The target was a transglycosylase SLT domain-containing protein from Prevotellaceae.

Target sequence: MRIFRSTIIAILMIFIPQFVEAADTEAANSGFNWTPVLNAIIQVESKGNARAVNGPHVGILQISPILVSECNRILRKRGKKKRFSLSDRFSPSKSREMFLLIQSVYNPGNNVERAIRLWNGGVRYSIRKTQGYFNKVMSFL

Starting binder: MNLNLNEKEKKQFEEIFKNAKTREEFEKAYDKALKLVDELFEDDDIDYREAKQELMKYYYAFLKSQ

Structure prediction before any mutation:
């Protein structure tokens, strides 16, 4: 099985286990304006193309099935009935919701550099390996 | 690495994917399979994580077959 295209999500899934629930607060993201960072990431990921498909990655934010599954795990742990489907990745609004949900768990401090590197390299990202992506996203900010 | 599913559970997963030929059909089946995993296993169960990993391997195998 080749894993390089799922490495970002697999790293995210591996890191999640036994400590994530302690850092999970819905209030951590309230009031912070993610729109500029989101627009920059969207430009790098898909140039705003809501129909973009690249292997397992779909939509304006190039979301994988693992990321959808992680969003649904978070919602389940929060007692929510809402769930995302794989087709929701074609919706810009649903894709932004999934981004915000991920930030609420793995980036409660709303750190911009972490948000960018996390999206590319997963929760345990390498600064070196994400440097090119980070520079590219920053060029749109 | 192999999950110990009883015969009823194996049949449920087989039925979910039985006729999923297109990417759209497969992704709908995948969504159903993840929901079934949520029903069968607790979040802290090793089998929960292993089931999700096996489904992801199956997803990538499907993509390679296209």
């Amino acid at each position: 099985m080749r894993i390089f295209r799922s490495t970002i999500i697999a790293i995210l899934m591996i890191f999640i286990p036994q400590f994530v629930e302690a850092a999970d607060t819905e209030a951590a993201n309230s009031g912070f304006n993610w729109t500029p960072v989101l627009n920059a990431i969207i430009q790098v990921e898909s140039k705003g193309n809501a129909r973009a498909v690249n292997g397992p990655h779909v939509g304006i934010l190039q979301i994988s099935p693992i990321l959808v599954s992680e969003c649904n795990r978070i919602l389940r742990k929060r007692g929510k009935k809402k769930r995302f489907s794989l087709s929701d990745r074609f919706s810009p609004s649903k894709s932004r919701e999934m981004f915000l949900l991920i930030q609420s768990v793995y980036n409660p401090g709303n750190n911009v550099e972490r948000a960018i590197r996390l999206w590319n390299g997963g929760v345990r990202y390498s600064i070196r390996k994400t440097q090119g992506y980070f520079n590219k996203v920053m060029s749109f900010l | 690495m192999n999950l110990n599913l009883n015969e009823k559970e194996k049949k449920q997963f087989e039925e979910i994917f039985k006729n999923a030929k297109t990417r759209e059909e497969f992704e709908k089946a995948y969504d159903k399979a993840l929901k079934l995993v949520d029903e069968l296993f607790e979040d802290d169960d090793i089998d929960y994580r292993e089931a999700k990993q096996e489904l992801m391997k199956y997803y990538y195998a499907f993509l390679k077959s296209q």

All structures and changes in binding described here were computed, and none was checked by experiment.

The first mutant changed the binder's arginine 23 to asparagine and tyrosine 59 to tryptophan, and its predicted binding trailed that of the starting design. Arg23 had hydrogen-bonded to the backbone of target Gly55, while Tyr59 lay against target Pro56 and Pro65. The mutant could not be placed reliably, so a shorter reach at 23 and an oversized ring at 59 remained only possible explanations.

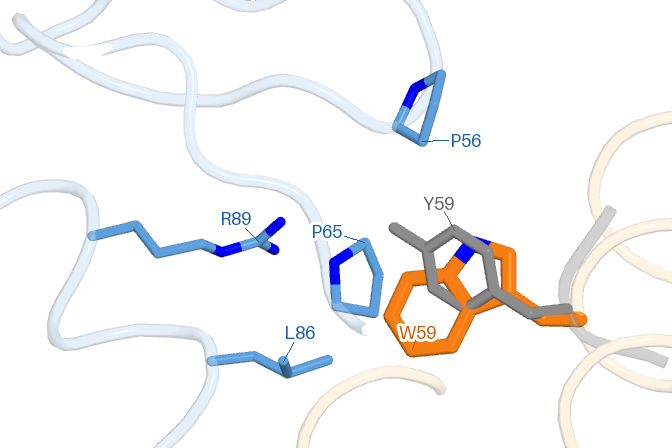
Tyrosine 59 to tryptophan, overlaid on the earlier pose, with the old side chain gray, the new one orange and target Pro56, Pro65, Leu86 and Arg89 blue. These views use one predicted model apiece and draw its polar contacts as dashes; only those that persist from model to model count as bonds in the text.

Modeled next were aspartate 43 to tyrosine and lysine 57 to phenylalanine, which appeared to impair binding. The binder's loop residue Asp43 had formed a salt bridge with target Arg76, which a neutral tyrosine could not reproduce. Lys57 had no consistent partner on the target. No dependable complex emerged to show which substitution mattered.

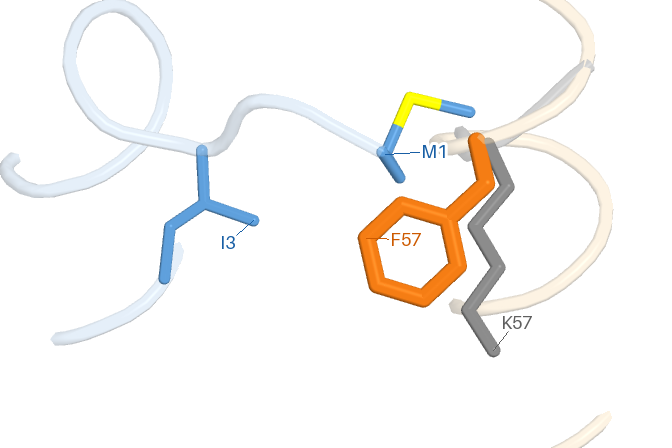
Lysine 57 to phenylalanine, overlaid on the earlier pose, with target Met1 and Ile3.

After aspartate 31 to histidine and tyrosine 59 to methionine, predicted affinity fell below that of the starting design. Binder Asp31 had touched target Ser85 and Leu86 and hydrogen-bonded to the Leu86 backbone, a role well suited to a small carboxylate. The mutant's placement was uncertain, but losing either that group or the flat ring against the target's prolines could have hurt.

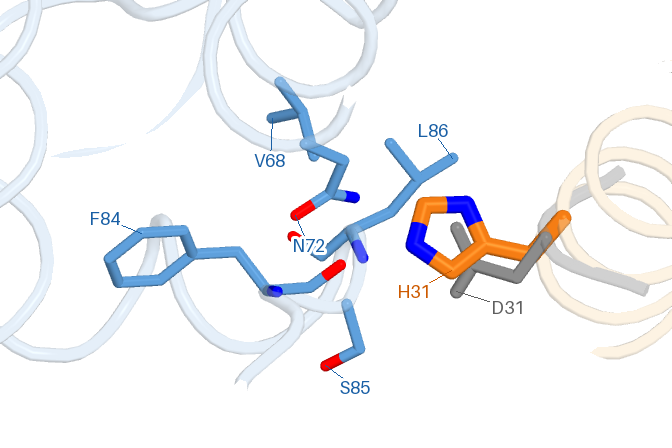
Aspartate 31 to histidine, overlaid on the earlier pose, with target Phe84, Ser85 and Leu86.

Changing glutamate 27 to tryptophan and lysine 57 to isoleucine was predicted to leave a weaker binder. Glu27, on the binder's second helix, had rested on target Leu86 and paired with target Arg89. Tryptophan offered no charge for that arginine, a plausible cost, although the new complex was too uncertain to interpret.

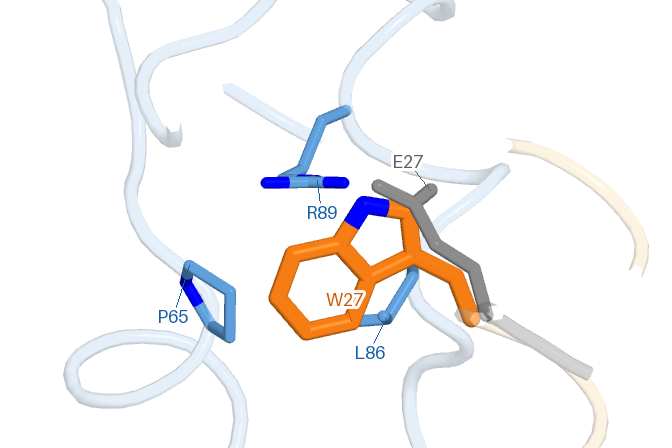
Glutamate 27 to tryptophan, overlaid on the earlier pose, with target Pro65, Leu86 and Arg89.

I read the prediction for tyrosine 60 to arginine with leucine 63 to glutamine as a loss for binding. Both original residues, on the binder's third helix, had covered target Pro56. More polar replacements probably suited that nonpolar ring less well, but the mutant yielded no trustworthy arrangement.

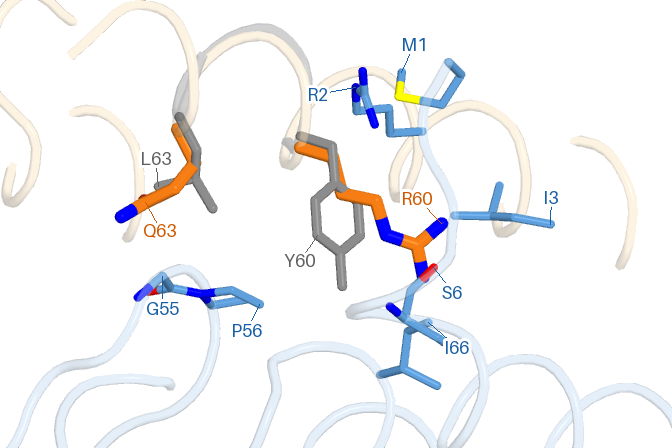
Tyrosine 60 to arginine and leucine 63 to glutamine, overlaid on the earlier pose, with target Gly55, Pro56 and Ile66.

With valine 37 to methionine and lysine 52 to glutamine, predicted binding far surpassed that of the starting design. Lys52, on the binder's third helix, had hydrogen-bonded to target Ser69. Gln52 bonded to both the side chain and backbone of that serine and to target Glu70, and lay against target Ile66. An amide's ability to both donate and accept hydrogen bonds may have suited this polar patch. Neither residue at binder position 37 held a lasting target contact, though an indirect contribution could not be excluded.

The binder also shifted: its Leu34 met target Ser69 and its Asp45 paired with target Arg73 and Lys77, while its Asp43 lost the bridge to target Arg76. Both substitutions were carried forward in what became the best design so far.

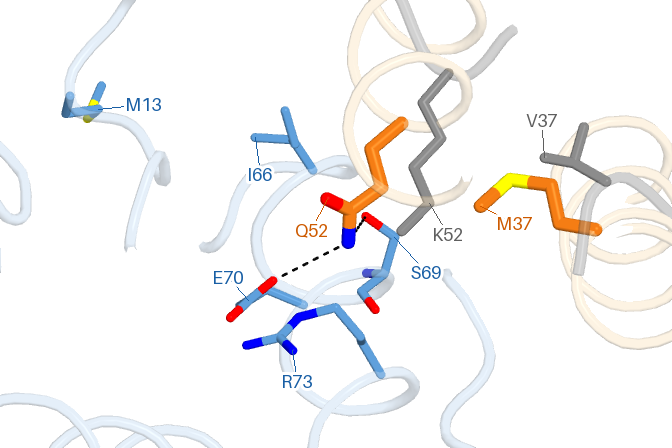
Lysine 52 to glutamine and valine 37 to methionine, with target Ile66, Ser69, Glu70 and Arg73.

The next model carried leucine 34 to proline and methionine 56 to valine, which appeared to weaken binding relative to this new design. Binder Pro34 touched target Arg83 instead of Ser69. Met56 had spanned target Pro56, Pro65 and Ile66, whereas valine reached only Ile66. Binder Gln52 also lost some of its contacts, and Asp45 its bridge to target Lys77. Either the shorter side chain or a proline straining the second helix could have been responsible.

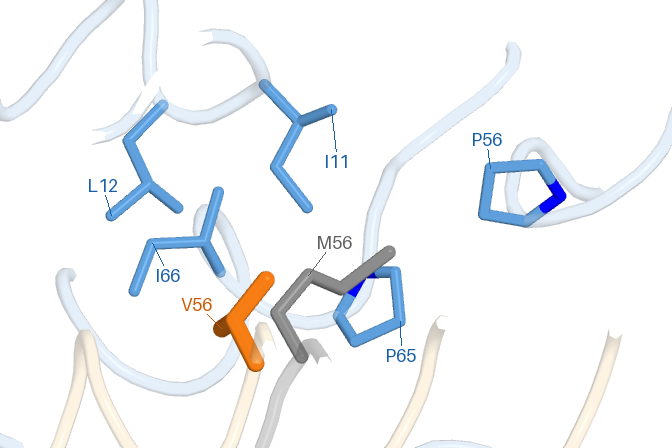
Methionine 56 to valine, with target Pro56, Pro65 and Ile66.

Following asparagine 2 to glutamine and glutamate 27 to isoleucine, computed affinity dropped sharply against the best design so far. Binder position 2 had no regular target contact either way. Ile27 still touched target Leu86 but could not pair with Arg89, suggesting that nonpolar contact alone was insufficient there. Binder Tyr59 gained contact with target Leu86, but binder Arg23, Asp45 and Met56 lost their links to target Gly55, Lys77 and Pro56, respectively.

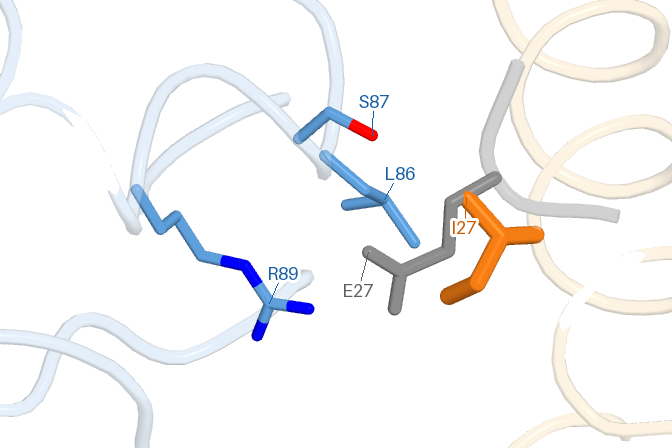
Glutamate 27 to isoleucine, with target Leu86, Ser87 and Arg89.

Switching glutamate 27 to methionine and phenylalanine 41 to leucine was expected to give a much weaker binder. Methionine removed the charge facing target Arg89. Binder Phe41 had bonded to target Arg76 through its own backbone, which leucine could in principle also do. The missing acid was therefore the likelier cause, although no reliable structure supported that inference.

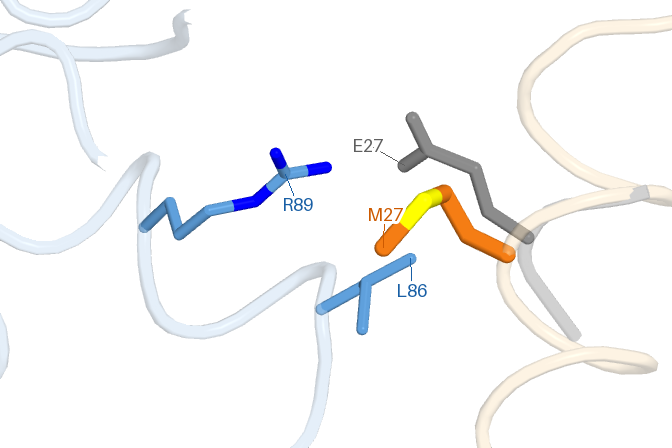
Glutamate 27 to methionine, overlaid on the earlier pose, with target Leu86 and Arg89.

As I saw it, glutamate 42 to aspartate with glutamine 52 to histidine was a large predicted loss. Binder Asp42 preserved the backbone hydrogen bond to target Arg76. His52 still bonded to target Ser69 but gave up that residue's backbone, along with target Glu70 and Ile66, and binder Leu34 also left Ser69. The rigid ring seemed unable to place its donor and acceptor as glutamine had.

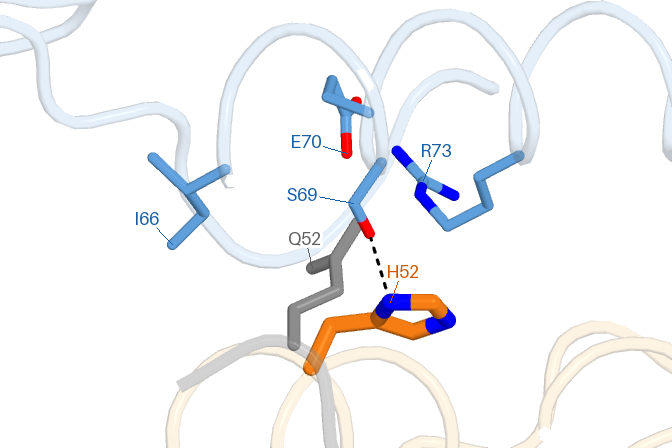
Glutamine 52 to histidine, with target Ile66, Ser69, Glu70 and Arg73.

The mutant combining aspartate 31 to threonine and arginine 49 to tryptophan fell far behind the best design so far in predicted binding. Thr31 retained the contacts with target Ser85 and Leu86. Arg49 had touched target Pro17 and Arg73, paired with Glu70 and hydrogen-bonded to Tyr106, whereas Trp49 found no stable partner. The binder moved, and its Met56 left target Ile66. The bulky ring may have disturbed the fit, though the lost charge at 31 could also have counted.

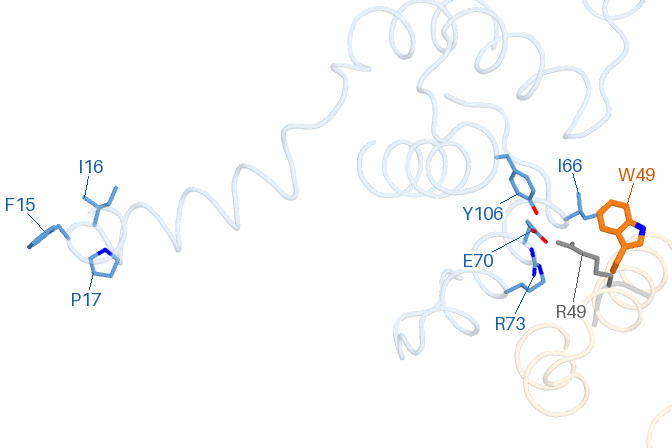
Arginine 49 to tryptophan, with target Pro17, Glu70, Arg73 and Tyr106.

When aspartate 31 to tryptophan and aspartate 45 to tyrosine were modeled, they appeared to impair binding severely. Large aromatics replaced small binder acids, one bonded to the backbone of target Leu86 and the other paired with target Arg73 and Lys77. Crowding and lost charge pairing were both plausible, but the mutant's position on the target was unresolved.

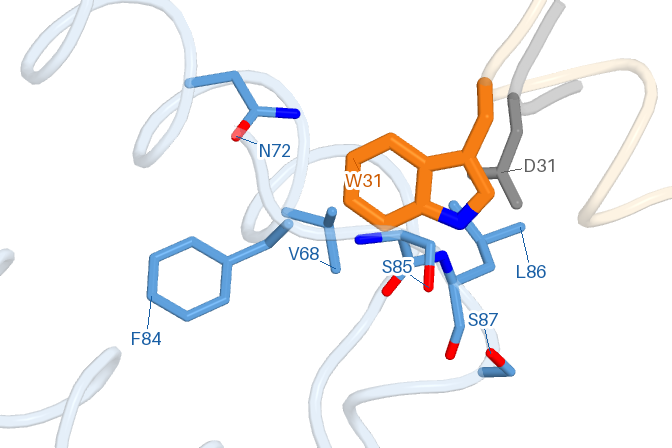
Aspartate 31 to tryptophan, overlaid on the earlier pose, with target Phe84, Ser85 and Leu86.

With leucine 34 to tyrosine and glutamine 53 to valine, predicted affinity decreased greatly. Binder Tyr34 lay against target Ser69 as leucine had, and binder position 53 only grazed target Ile66 before and after. The contacts did not explain this result.

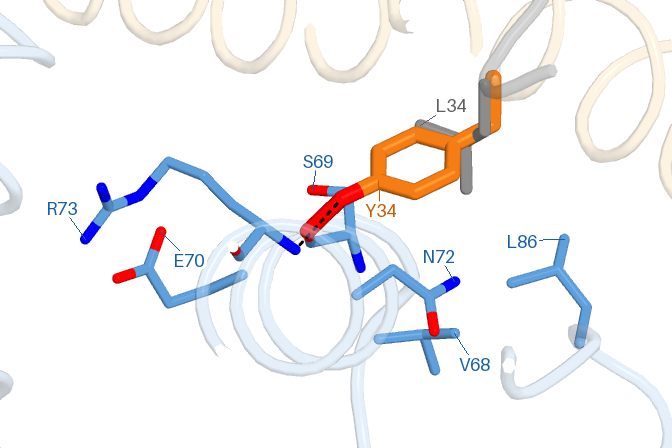
Leucine 34 to tyrosine, with target Val68, Ser69, Asn72 and Leu86.

Changing arginine 49 to glutamine and glutamine 53 to glutamate was predicted to leave a binder about as good as the best design so far, and neither substitution was kept. Gln49 retained only the contact with target Arg73, while Glu53 met target Phe15. Losing the bridge to target Glu70 may have been offset by that new contact, or by relief of the repulsion between binder Arg49 and target Arg73.

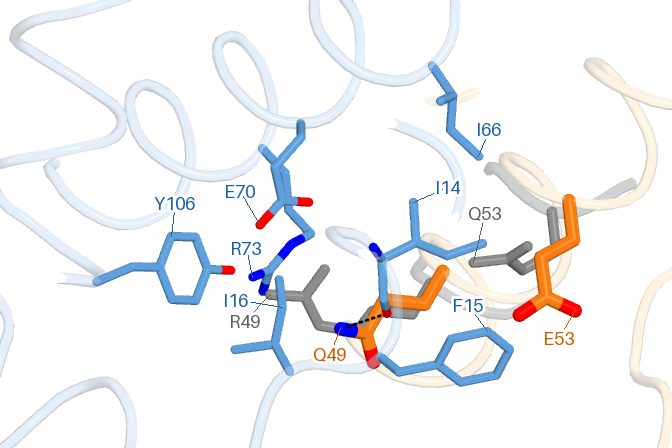
Arginine 49 to glutamine and glutamine 53 to glutamate, with target Phe15, Ile66, Glu70 and Arg73.

I took aspartate 31 to glutamate with arginine 49 to serine to be a heavy loss for modeled binding. Glutamate kept the charge but may have been too long to meet the backbone of target Leu86, and serine was probably too short to reach target Arg73. Without a credible complex, both ideas remained tentative.

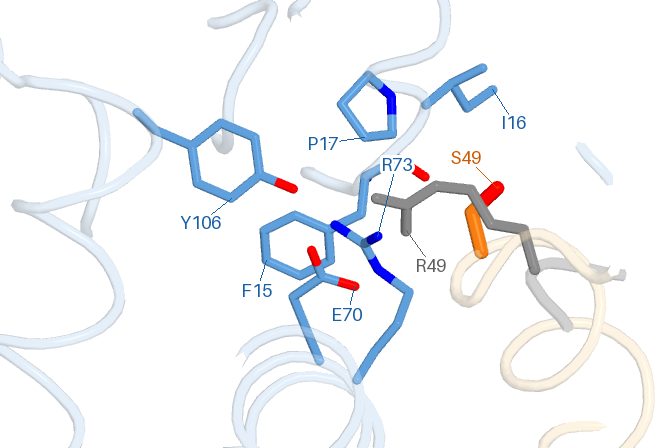
Arginine 49 to serine, overlaid on the earlier pose, with target Pro17, Glu70, Arg73 and Tyr106.

For aspartate 31 to proline with glutamate 42 to arginine, computed binding lagged far behind the best design so far. The original binder residues had hydrogen-bonded to target Leu86 and Arg76, respectively, and the mutant had no well-defined placement. Proline may have distorted the binder's second helix, and arginine may have been repelled by target Arg76.

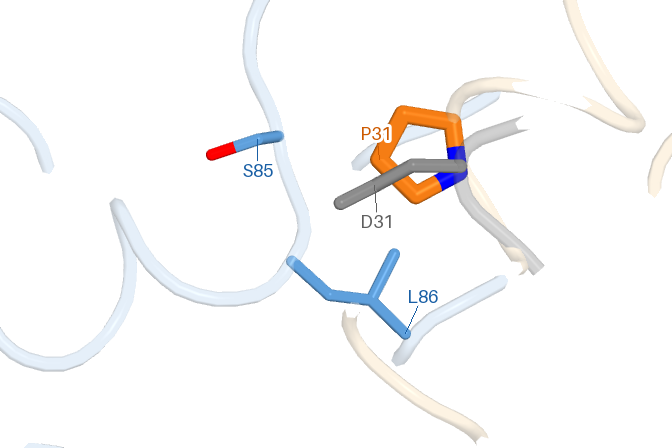
Aspartate 31 to proline, overlaid on the earlier pose, with target Ser85 and Leu86.

Another model combined aspartate 38 to glutamate and glutamate 42 to glycine, which appeared to enhance binding. In the best design so far, binder Asp38 had paired with target Arg83 alone. Glu38, one methylene longer, lay against both target Arg76 and Arg83 and formed salt bridges with each. Gly42 kept the binder loop's backbone bond to Arg76. Binder Asp43 regained its bridge to that arginine as binder Phe41 lost its bond there, and binder Tyr48 gained a hydrogen bond to the backbone of target Ser69. Longer reach and a more flexible loop could each have helped, and both substitutions were kept.

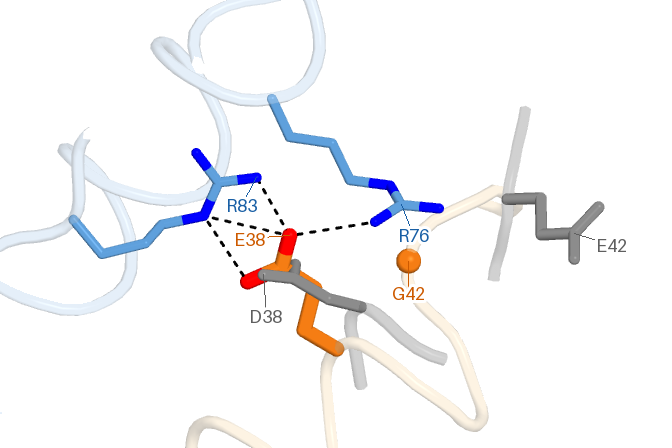
Aspartate 38 to glutamate and glutamate 42 to glycine, with target Arg76 and Arg83.

That mutant was the best design overall, with a confidently modeled interface and predicted binding far better than at the start. It carried valine 37 to methionine, aspartate 38 to glutamate, glutamate 42 to glycine and lysine 52 to glutamine.

Final binder: MNLNLNEKEKKQFEEIFKNAKTREEFEKAYDKALKLMEELFGDDDIDYREAQQELMKYYYAFLKSQ

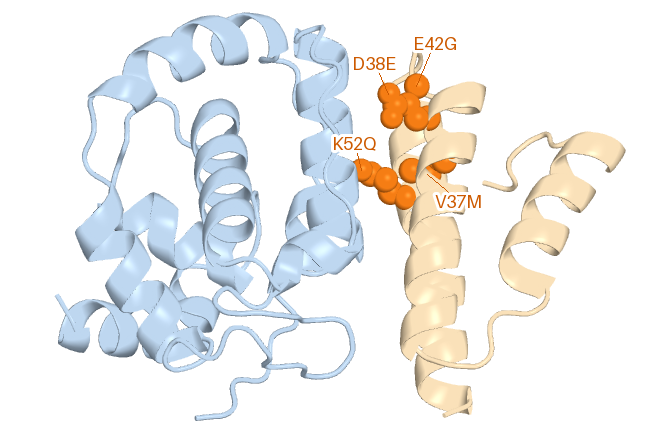
The whole final complex, with the target pale blue, the binder pale orange and the side chains that differ from the start as orange spheres.

The predictions favored a binder that met the target's basic residues with acids: Glu27 for target Arg89, Glu38 for target Arg76 and Arg83, Asp43 for target Arg76, and Asp45 for target Arg73 and Lys77. They also favored glutamine at binder position 52, facing target Ser69 and Glu70, with binder Leu34 and Tyr48 around the same serine. Binder Asp31 and Arg23 held the target backbone at Leu86 and Gly55. Over target Pro56 and Pro65, the preferred surface was aromatic or nonpolar, supplied by binder Tyr30, Met56, Tyr59, Tyr60 and Leu63. Binder position 42 bonded through its backbone and needed no side chain, and position 49 accepted glutamine alongside Glu53.

Because substitutions always came in pairs, each single-position preference remained an inference. With that caveat, the predictions argued against removing the binder's acids at 27, 43 or 45, replacing Asp31 even with glutamate, or putting proline in its second helix. They likewise disfavored rings at 34, 49 or 52, and shorter or more polar side chains over the target's prolines.